Interviewer: The target is a KEOPS complex subunit from Ignisphaera aggregans, possibly just one domain: MIVRITVQISMSSREICDSVLESLEPDNVEVPKGIIIEMSCHQSIFIVDVKSEDTSVLTARNTIDDVLVHANLALKTLSSIDMR

The starting binder is an antibody Fv: VH: DVQLQESGPSLVKPSQTLSLTCSVTGDSITRRQWSWIRKFPGNRLEYMGYVGNIEITFYNPSLKSRISITRDTSKNQYYLDLNSVTTEDTATYYCANYFLTYWGQGTLVTVSA VL: DIVLTQSPATLSVTPGNSVSLSCRASQSVGSSLHWYQQKSHESPRLLIKAASTLMSGIPSRFSGSGSGTDFTLSINSVETEDFGMYFCQQRGTDLNTFGGGTKLEIK

Here is the predicted structure of the unmutated complex.
Amino acid sequence: MIVRITVQISMSSREICDSVLESLEPDNVEVPKGIIIEMSCHQSIFIVDVKSEDTSVLTARNTIDDVLVHANLALKTLSSIDMR
Amino acid sequence: DVQLQESGPSLVKPSQTLSLTCSVTGDSITRRQWSWIRKFPGNRLEYMGYVGNIEITFYNPSLKSRISITRDTSKNQYYLDLNSVTTEDTATYYCANYFLTYWGQGTLVTVSA
Amino acid sequence: DIVLTQSPATLSVTPGNSVSLSCRASQSVGSSLHWYQQKSHESPRLLIKAASTLMSGIPSRFSGSGSGTDFTLSINSVETEDFGMYFCQQRGTDLNTFGGGTKLEIK
Repeated sequence: MIVRITVQISMSSREICDSVLESLEPDNVEVPKGIIIEMSCHQSIFIVDVKSEDTSVLTARNTIDDVLVHANLALKTLSSIDMR
Repeated sequence: DVQLQESGPSLVKPSQTLSLTCSVTGDSITRRQWSWIRKFPGNRLEYMGYVGNIEITFYNPSLKSRISITRDTSKNQYYLDLNSVTTEDTATYYCANYFLTYWGQGTLVTVSA
Repeated sequence: DIVLTQSPATLSVTPGNSVSLSCRASQSVGSSLHWYQQKSHESPRLLIKAASTLMSGIPSRFSGSGSGTDFTLSINSVETEDFGMYFCQQRGTDLNTFGGGTKLEIK
């Protein structure tokens, strides 16, 4: 069974989207066996695509949740820098 | 550290398909989108497109009918195919990551009869 | 397509003098404007990202400024290794575009 989950998050700018995407370097996101992930920006929209092949829907959901935690942390860091 | 290396023929005849390989070391190609860029004689740079994991997400509209960018994760390589080339496709071809921070050394491809 | 216009096309300078290179966008790109150096027989090297952020390993004599449509790369006290081509590049839309380049040469 193939499961695909797409999450889209509007960012305040393309620069913020690219910064969040860049902060999610390979070392920050572990990809479980049987999961294919793609992260991108379209204009200012941050997009996370997860495709699960022969792996549980729970694993796909947990992968999305991990990405969102890291994305939120990146946004908080960028907001602190902008306030300066 | 991420390194990219282009390989393929340096001479292609008109109407043929230009096919290049980018070999990536220092990271898995499954983590990001990967790009092709070319530089024409006269120093004009053109972004050609990128390939991602799940689906190809962008080709330059000027090339869309002729370009294909694909990958092989088992070899950690991605590929450029440009169909129906003419002498105007003579350029130095570069592979690069999505953000264009890491570039290959470039390979000159000449299209001539 | 966003057109990036670089000026001048060629800039002749004596080492030790300072220069400014211009890049003008046909529509606003916010701060999504990047500067590359390319020397003969080398690949492009990213100098400045997002208009003003100096990349690690790039000498502090390089700086970038601007937002929207007007951008400047400044080189304070040009050194002999700085001669070559300079390109601006935008990512404000999904189609990346590059400027036509400025050649920095010894006077």

Where does it sit?

Designer: Across a helical face carrying R14, E15, D18, L21, E22 and E25, and neighbouring strands carrying R4, I36 to H42, I47 and D49. The site is largely acidic. Binder residues take H: for the heavy chain or L: for the light, numbered sequentially along each, while target residues have no prefix. All structures and shifts in binding here are computed, not measured.

Interviewer: What does L:D94E do in CDR-L3?

Designer: Predicted affinity decreases. The aspartate forms a salt bridge with R14 and hydrogen bonds with H42 and the Q43 backbone. Glutamate keeps the charge but only grazes H42, so it seems too long for this arrangement.

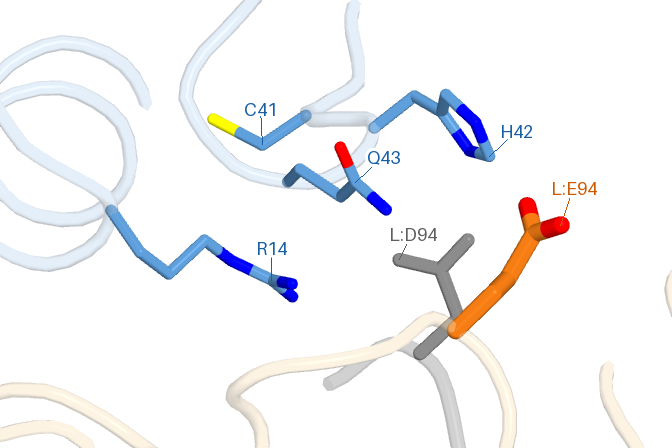
L:D94E with R14, C41, H42 and Q43; close-ups show old side chains in gray, new ones in orange and target residues in blue. Throughout, dashed lines are the polar contacts of just the one model drawn; the description keeps to bonds found in a majority of the models.

Interviewer: And H:R31H/R32K, in CDR-H1?

Designer: Predicted binding is about level, so the baseline stays. Histidine trades arginine's contacts around P26 and V29 for V31, I36 and I37, while lysine preserves the salt bridge to E25. H:N53 and H:Y98 lose hydrogen bonds, perhaps offsetting the new packing.

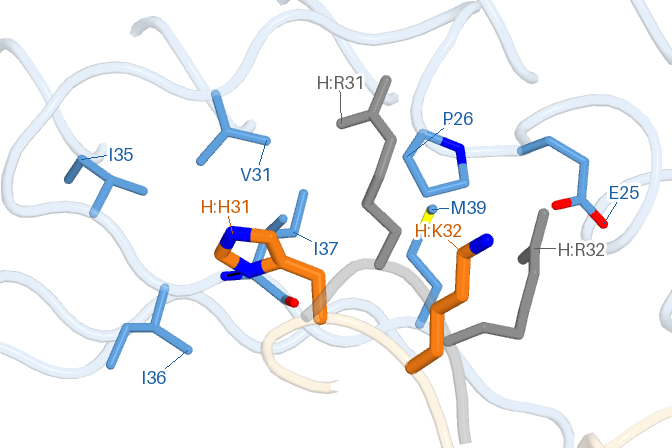
H:R31H/R32K beside E25, P26, V31, I36 and I37.

Interviewer: What about L:G92L, in CDR-L3?

Designer: It brings a predicted gain and becomes the baseline. Glycine hardly reaches R14, whereas the leucine hydrogen bonds to it through its backbone. H:Y98 gains a bond to the C41 backbone, though L:S31 and L:S32 lose backbone bonds to E15. Replacing a flexible glycine may steady the loop against R14.

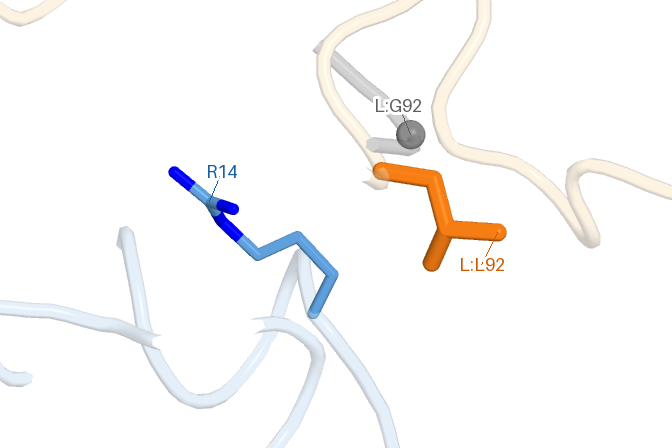
L:G92L with target R14.

Interviewer: How does L:N96D fare in the same loop?

Designer: It is predicted to be harmless, but no improvement, and is set aside. Asparagine has no lasting contact, and aspartate makes a salt bridge with R14. However, the pose shifts and H:Q33 and H:N53 lose hydrogen bonds to the I37–M39 strand, which may cancel the benefit.

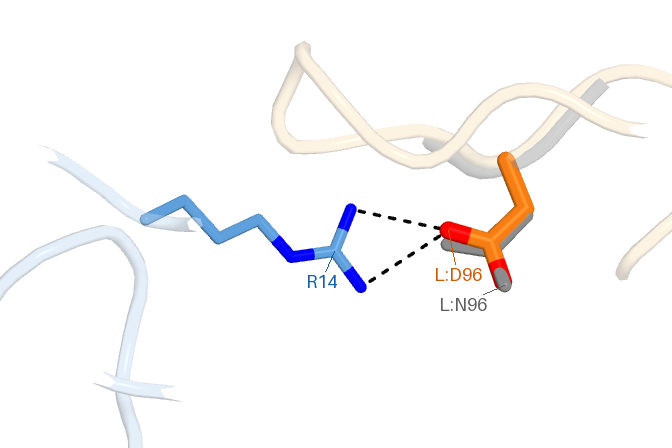
L:N96D near R14, with the old binder overlaid on the new pose.

Interviewer: What happens with H:Y98F/F99K, in CDR-H3?

Designer: A large predicted loss, with no reliable placement of the binder. In the baseline both rings lie against L21, with H:Y98 bonding to the C41 backbone and H:F99 also covering D18 and E22. Lysine might seem suited to those acids, but this variant removes a ring and a hydroxyl together, and either could matter.

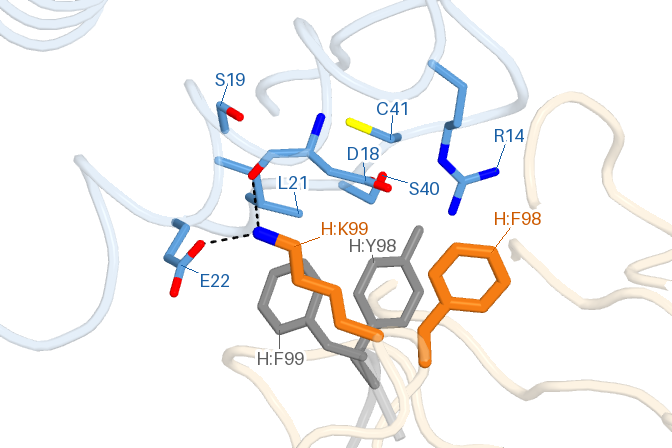
H:Y98F/F99K with R14, D18, L21, E22 and C41.

Interviewer: And H:I54L/F99G, spanning CDR-H2 and CDR-H3?

Designer: This pair is predicted to be harmful. Leucine keeps most of isoleucine's strand contacts, dropping I37 and V50, while glycine gives up the packing on D18, L21 and E22. The missing ring is the likelier cause, though the variant doesn't separate them.

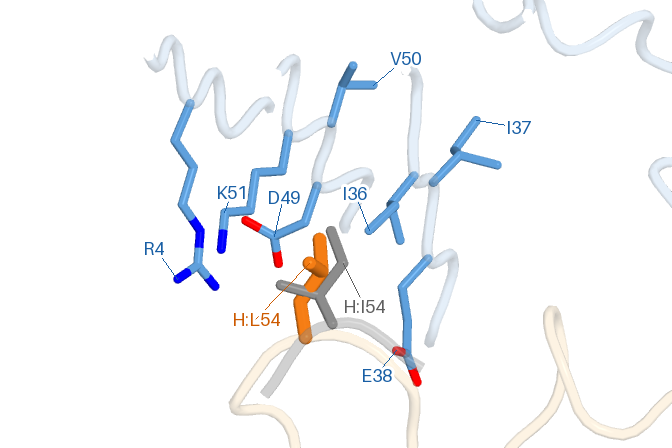
H:I54L against I36, E38, D49 and K51.

Interviewer: What does L:R91I do, in CDR-L3?

Designer: Predicted affinity decreases sharply. The arginine sits near the like charge of R14 but forms a salt bridge with D18. Isoleucine keeps the backbone bond to R14 and loses that bridge, which is apparently worth much more than relief from repulsion. Regained contacts with E15 don't compensate.

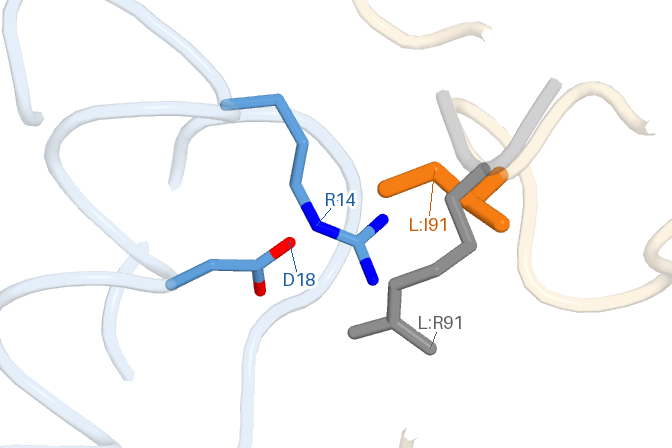
L:R91I with R14 and D18.

Interviewer: How about H:R31G/I56V, in CDR-H1 and CDR-H2?

Designer: There is little predicted difference, and the baseline stands. Glycine gives up arginine's contact with P26, and valine rests on E38 as isoleucine does. The L:K49 bridge to E22 also disappears, so neither it nor the P26 contact looks essential here.

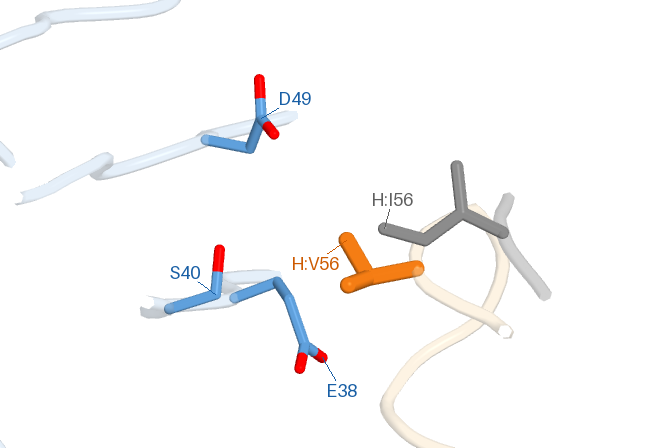
H:I56V near E38, S40 and D49.

Interviewer: And H:F99L alone?

Designer: A predicted loss. Leucine still meets D18 and E22 but no longer reaches L21. The broader phenylalanine ring probably covers this hydrophobic spot among the acids better.

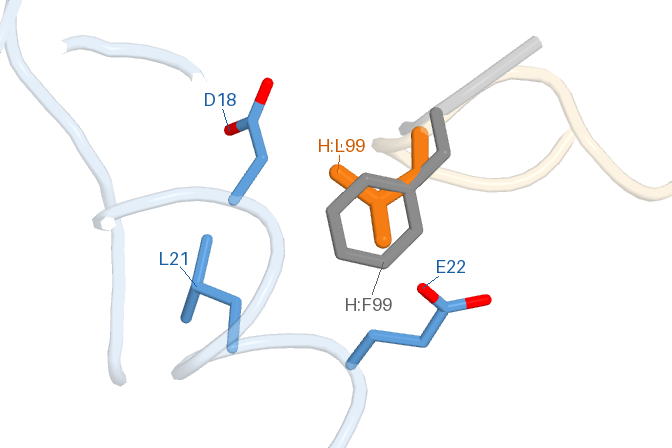
H:F99L facing D18, L21 and E22.

Interviewer: What comes of H:Y98F/L:R91I?

Designer: It is predicted to be very harmful, and no dependable pose emerges. The changes remove the groups that bond to the C41 backbone and pair with D18. L:R91I is already very costly alone, so this says little about the tyrosine hydroxyl.

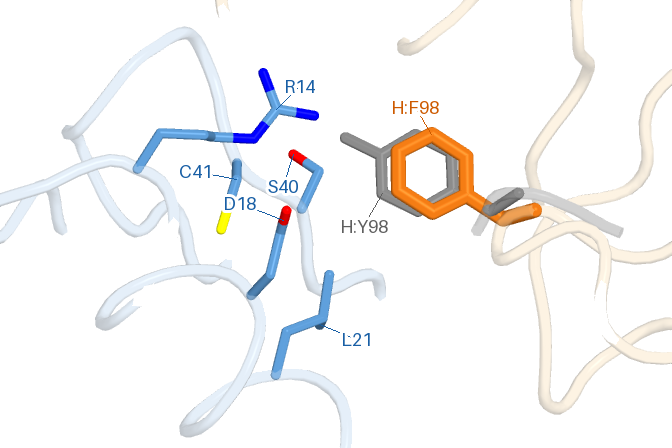
H:Y98F with R14, D18, L21 and C41.

Interviewer: What about H:G52R/L:K49R, in CDR-H2 and the light framework?

Designer: Predicted affinity decreases steeply. Where glycine scarcely meets E38, arginine bridges to E38 and D49 and bonds to S40. Yet H:Q33 and H:I56 lose hold of E38, H:E55 loses R4, and L:R49 fails to keep lysine's bridge to E22. The bulky H:R52 may crowd its neighbours, but either change could be responsible.

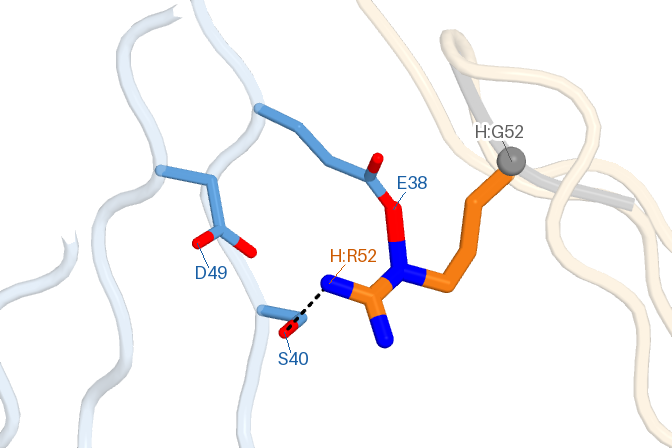
H:G52R among E38, S40 and D49.

Interviewer: And H:Q33S/L:H34K, in CDR-H1 and CDR-L1?

Designer: The predicted loss is large. Glutamine bonds to E38 and the M39 backbone, which serine seems too short to do. Histidine only brushes E15, and lysine finds no stable partner, so its charge may go uncompensated. Their shares can't be separated.

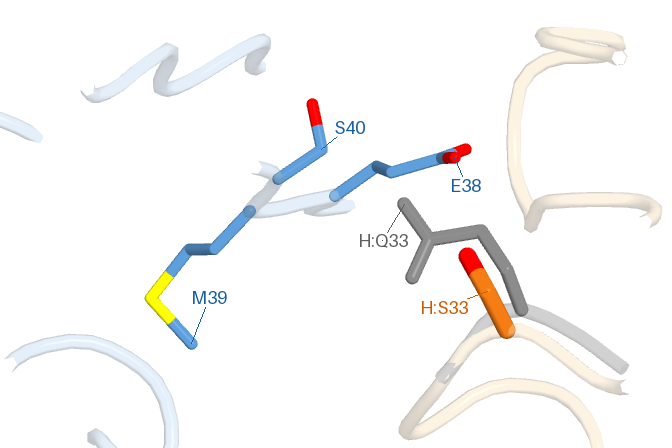
H:Q33S with E38, M39 and S40.

Interviewer: How does L:S32Y/N96D do, in CDR-L1 and CDR-L3?

Designer: Predicted affinity increases, and both changes enter the baseline. Serine touches R14 and bonds to E15, whereas tyrosine lies across E15 and D18 and bonds to D18. L:D96 again pairs with R14, and the pose shifts, moving H:Q33 to S40 and C41. Since L:N96D alone is neutral, the tyrosine appears to make the difference, possibly in cooperation with it.

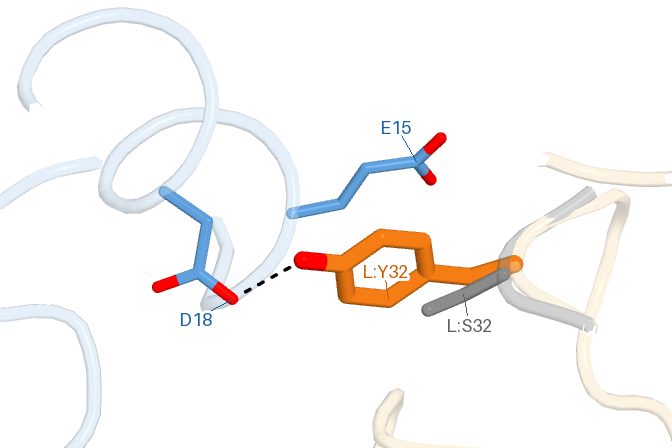
L:S32Y with E15 and D18, the old binder overlaid on the new pose.

Interviewer: What about H:N53H/F99L, in CDR-H2 and CDR-H3?

Designer: Predicted binding hardly moves, and neither is kept. Histidine exchanges asparagine's bonds to S40 and the E38 backbone for packing on E38, M39 and D49. Leucine again misses L21. Either histidine makes up for that, or the shifted pose depends less on the ring.

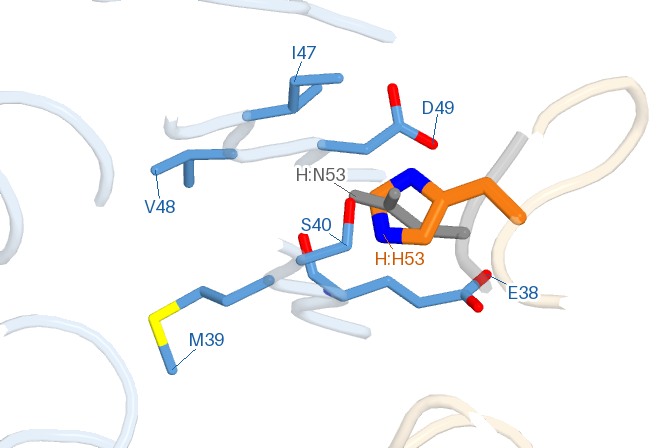
H:N53H beside E38, M39, S40 and D49.

Interviewer: And H:R31L/L:R91T?

Designer: A heavy predicted loss, leaving the binder without a credible pose. H:R31 merely rests on P26 and tolerates replacement in other variants. L:R91 supplies the D18 salt bridge, which threonine cannot make, so that change is the stronger suspect.

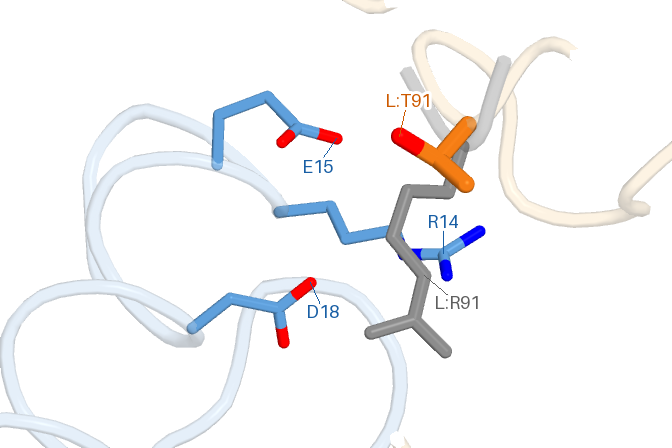
L:R91T with R14, E15 and D18.

Interviewer: What does H:G52A/T57Y do in CDR-H2?

Designer: The pair is predicted to be helpful and is carried forward. Alanine just reaches E38 and S40, where glycine has no lasting contact, and tyrosine only skims H42, as threonine does. These contacts don't explain the result. The effect may be indirect, since H:E55 regains R4, H:Y98 packs on R14 and H:F99 reaches E25, although H:N53 leaves E38.

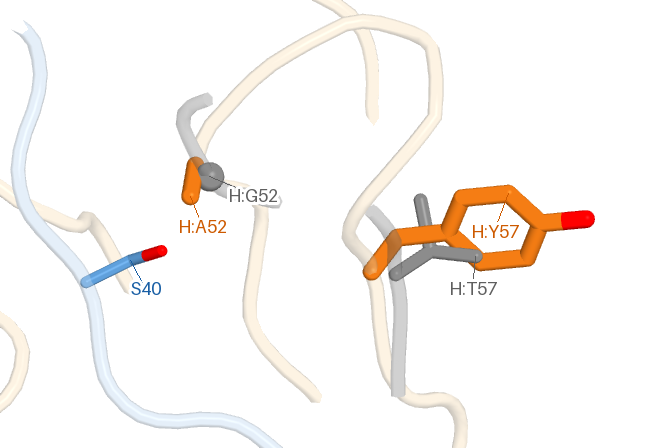
H:G52A/T57Y with target S40.

Interviewer: How does L:D94E fare on this baseline?

Designer: Now it is predicted to be harmless, without a gain, so aspartate stays. Here aspartate bonds only to the Q43 backbone. Glutamate keeps that, packs on Q43 and adds a backbone bond to R14. With L:D96 supplying the R14 salt bridge, length at this position probably matters less.

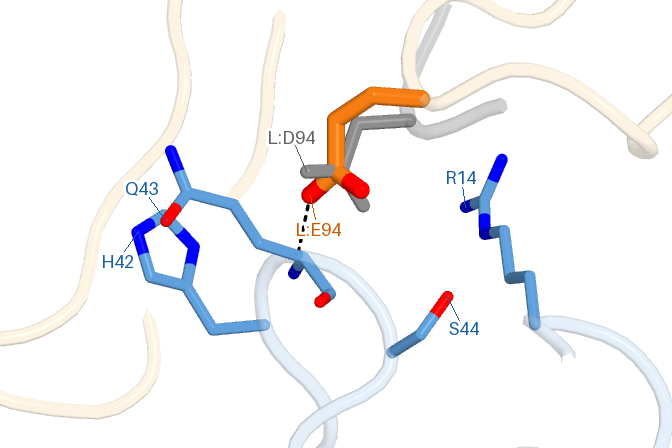
L:D94E with R14, H42, Q43 and S44.

Interviewer: And H:Y98N/L:Y32G?

Designer: Predicted affinity decreases. Asparagine keeps tyrosine's hydrogen bonds to R14 and D18 but none of its packing on them, L21 or C41. Glycine loses D18 and only grazes E15. L:D96 also loses its R14 bridge, though L:D94 gains one. Polar contacts seem a poor substitute for the rings, but the cost can't be assigned to either alone.

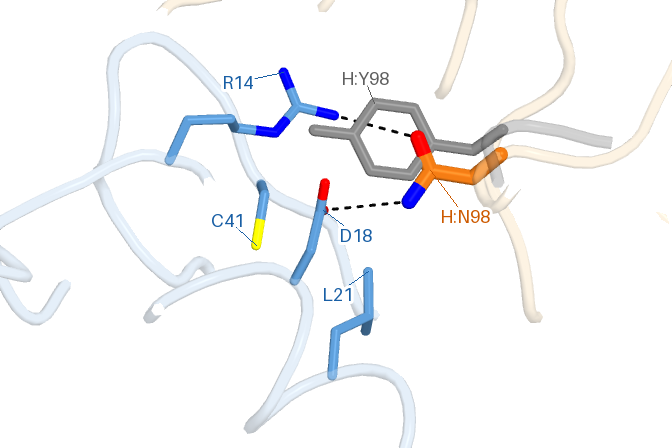
H:Y98N with R14, D18, L21 and C41.

Interviewer: Which design comes out best?

Designer: The one carrying H:G52A/T57Y and L:S32Y/G92L/N96D, with a large predicted gain over the start and a moderately confident modelled interface: VH: DVQLQESGPSLVKPSQTLSLTCSVTGDSITRRQWSWIRKFPGNRLEYMGYVANIEIYFYNPSLKSRISITRDTSKNQYYLDLNSVTTEDTATYYCANYFLTYWGQGTLVTVSA VL: DIVLTQSPATLSVTPGNSVSLSCRASQSVGSYLHWYQQKSHESPRLLIKAASTLMSGIPSRFSGSGSGTDFTLSINSVETEDFGMYFCQQRLTDLDTFGGGTKLEIK

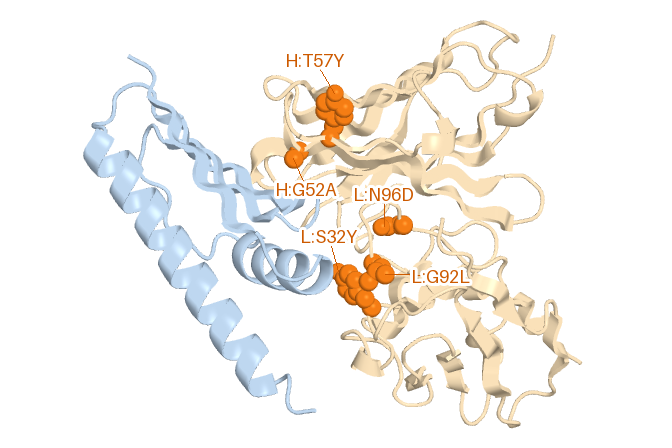
The final complex, with the target pale blue, the binder pale orange and side chains that differ from the start as orange spheres.

Interviewer: So what does this target want from a binder?

Designer: The predictions favor a close fit around R14, D18 and L21. The clearest requirement is the positive charge of L:R91 opposite D18. Around it they favor aromatic side chains: L:Y32 over E15 and D18, H:Y98 between the helix and C41, and H:F99 across L21 and the nearby acids. R14 is met by the CDR-L3 backbone, apparently helped by leucine at L:92, and by the acidic L:D96.

On the strands, the predictions favor a polar side chain long enough to reach the backbone at H:Q33, and the small H:A52 together with H:Y57. Complementary charges line the edges, with H:R32 at E25, L:K49 at E22 and H:E55 at R4, while H:R31 appears more forgiving.

They argue against neutralizing L:R91, stripping away the aromatic rings or shortening H:Q33, though the evidence for the latter two comes mostly from paired changes. They also caution against adding charge simply because the site is acidic, since a new salt bridge may cost the contacts around it.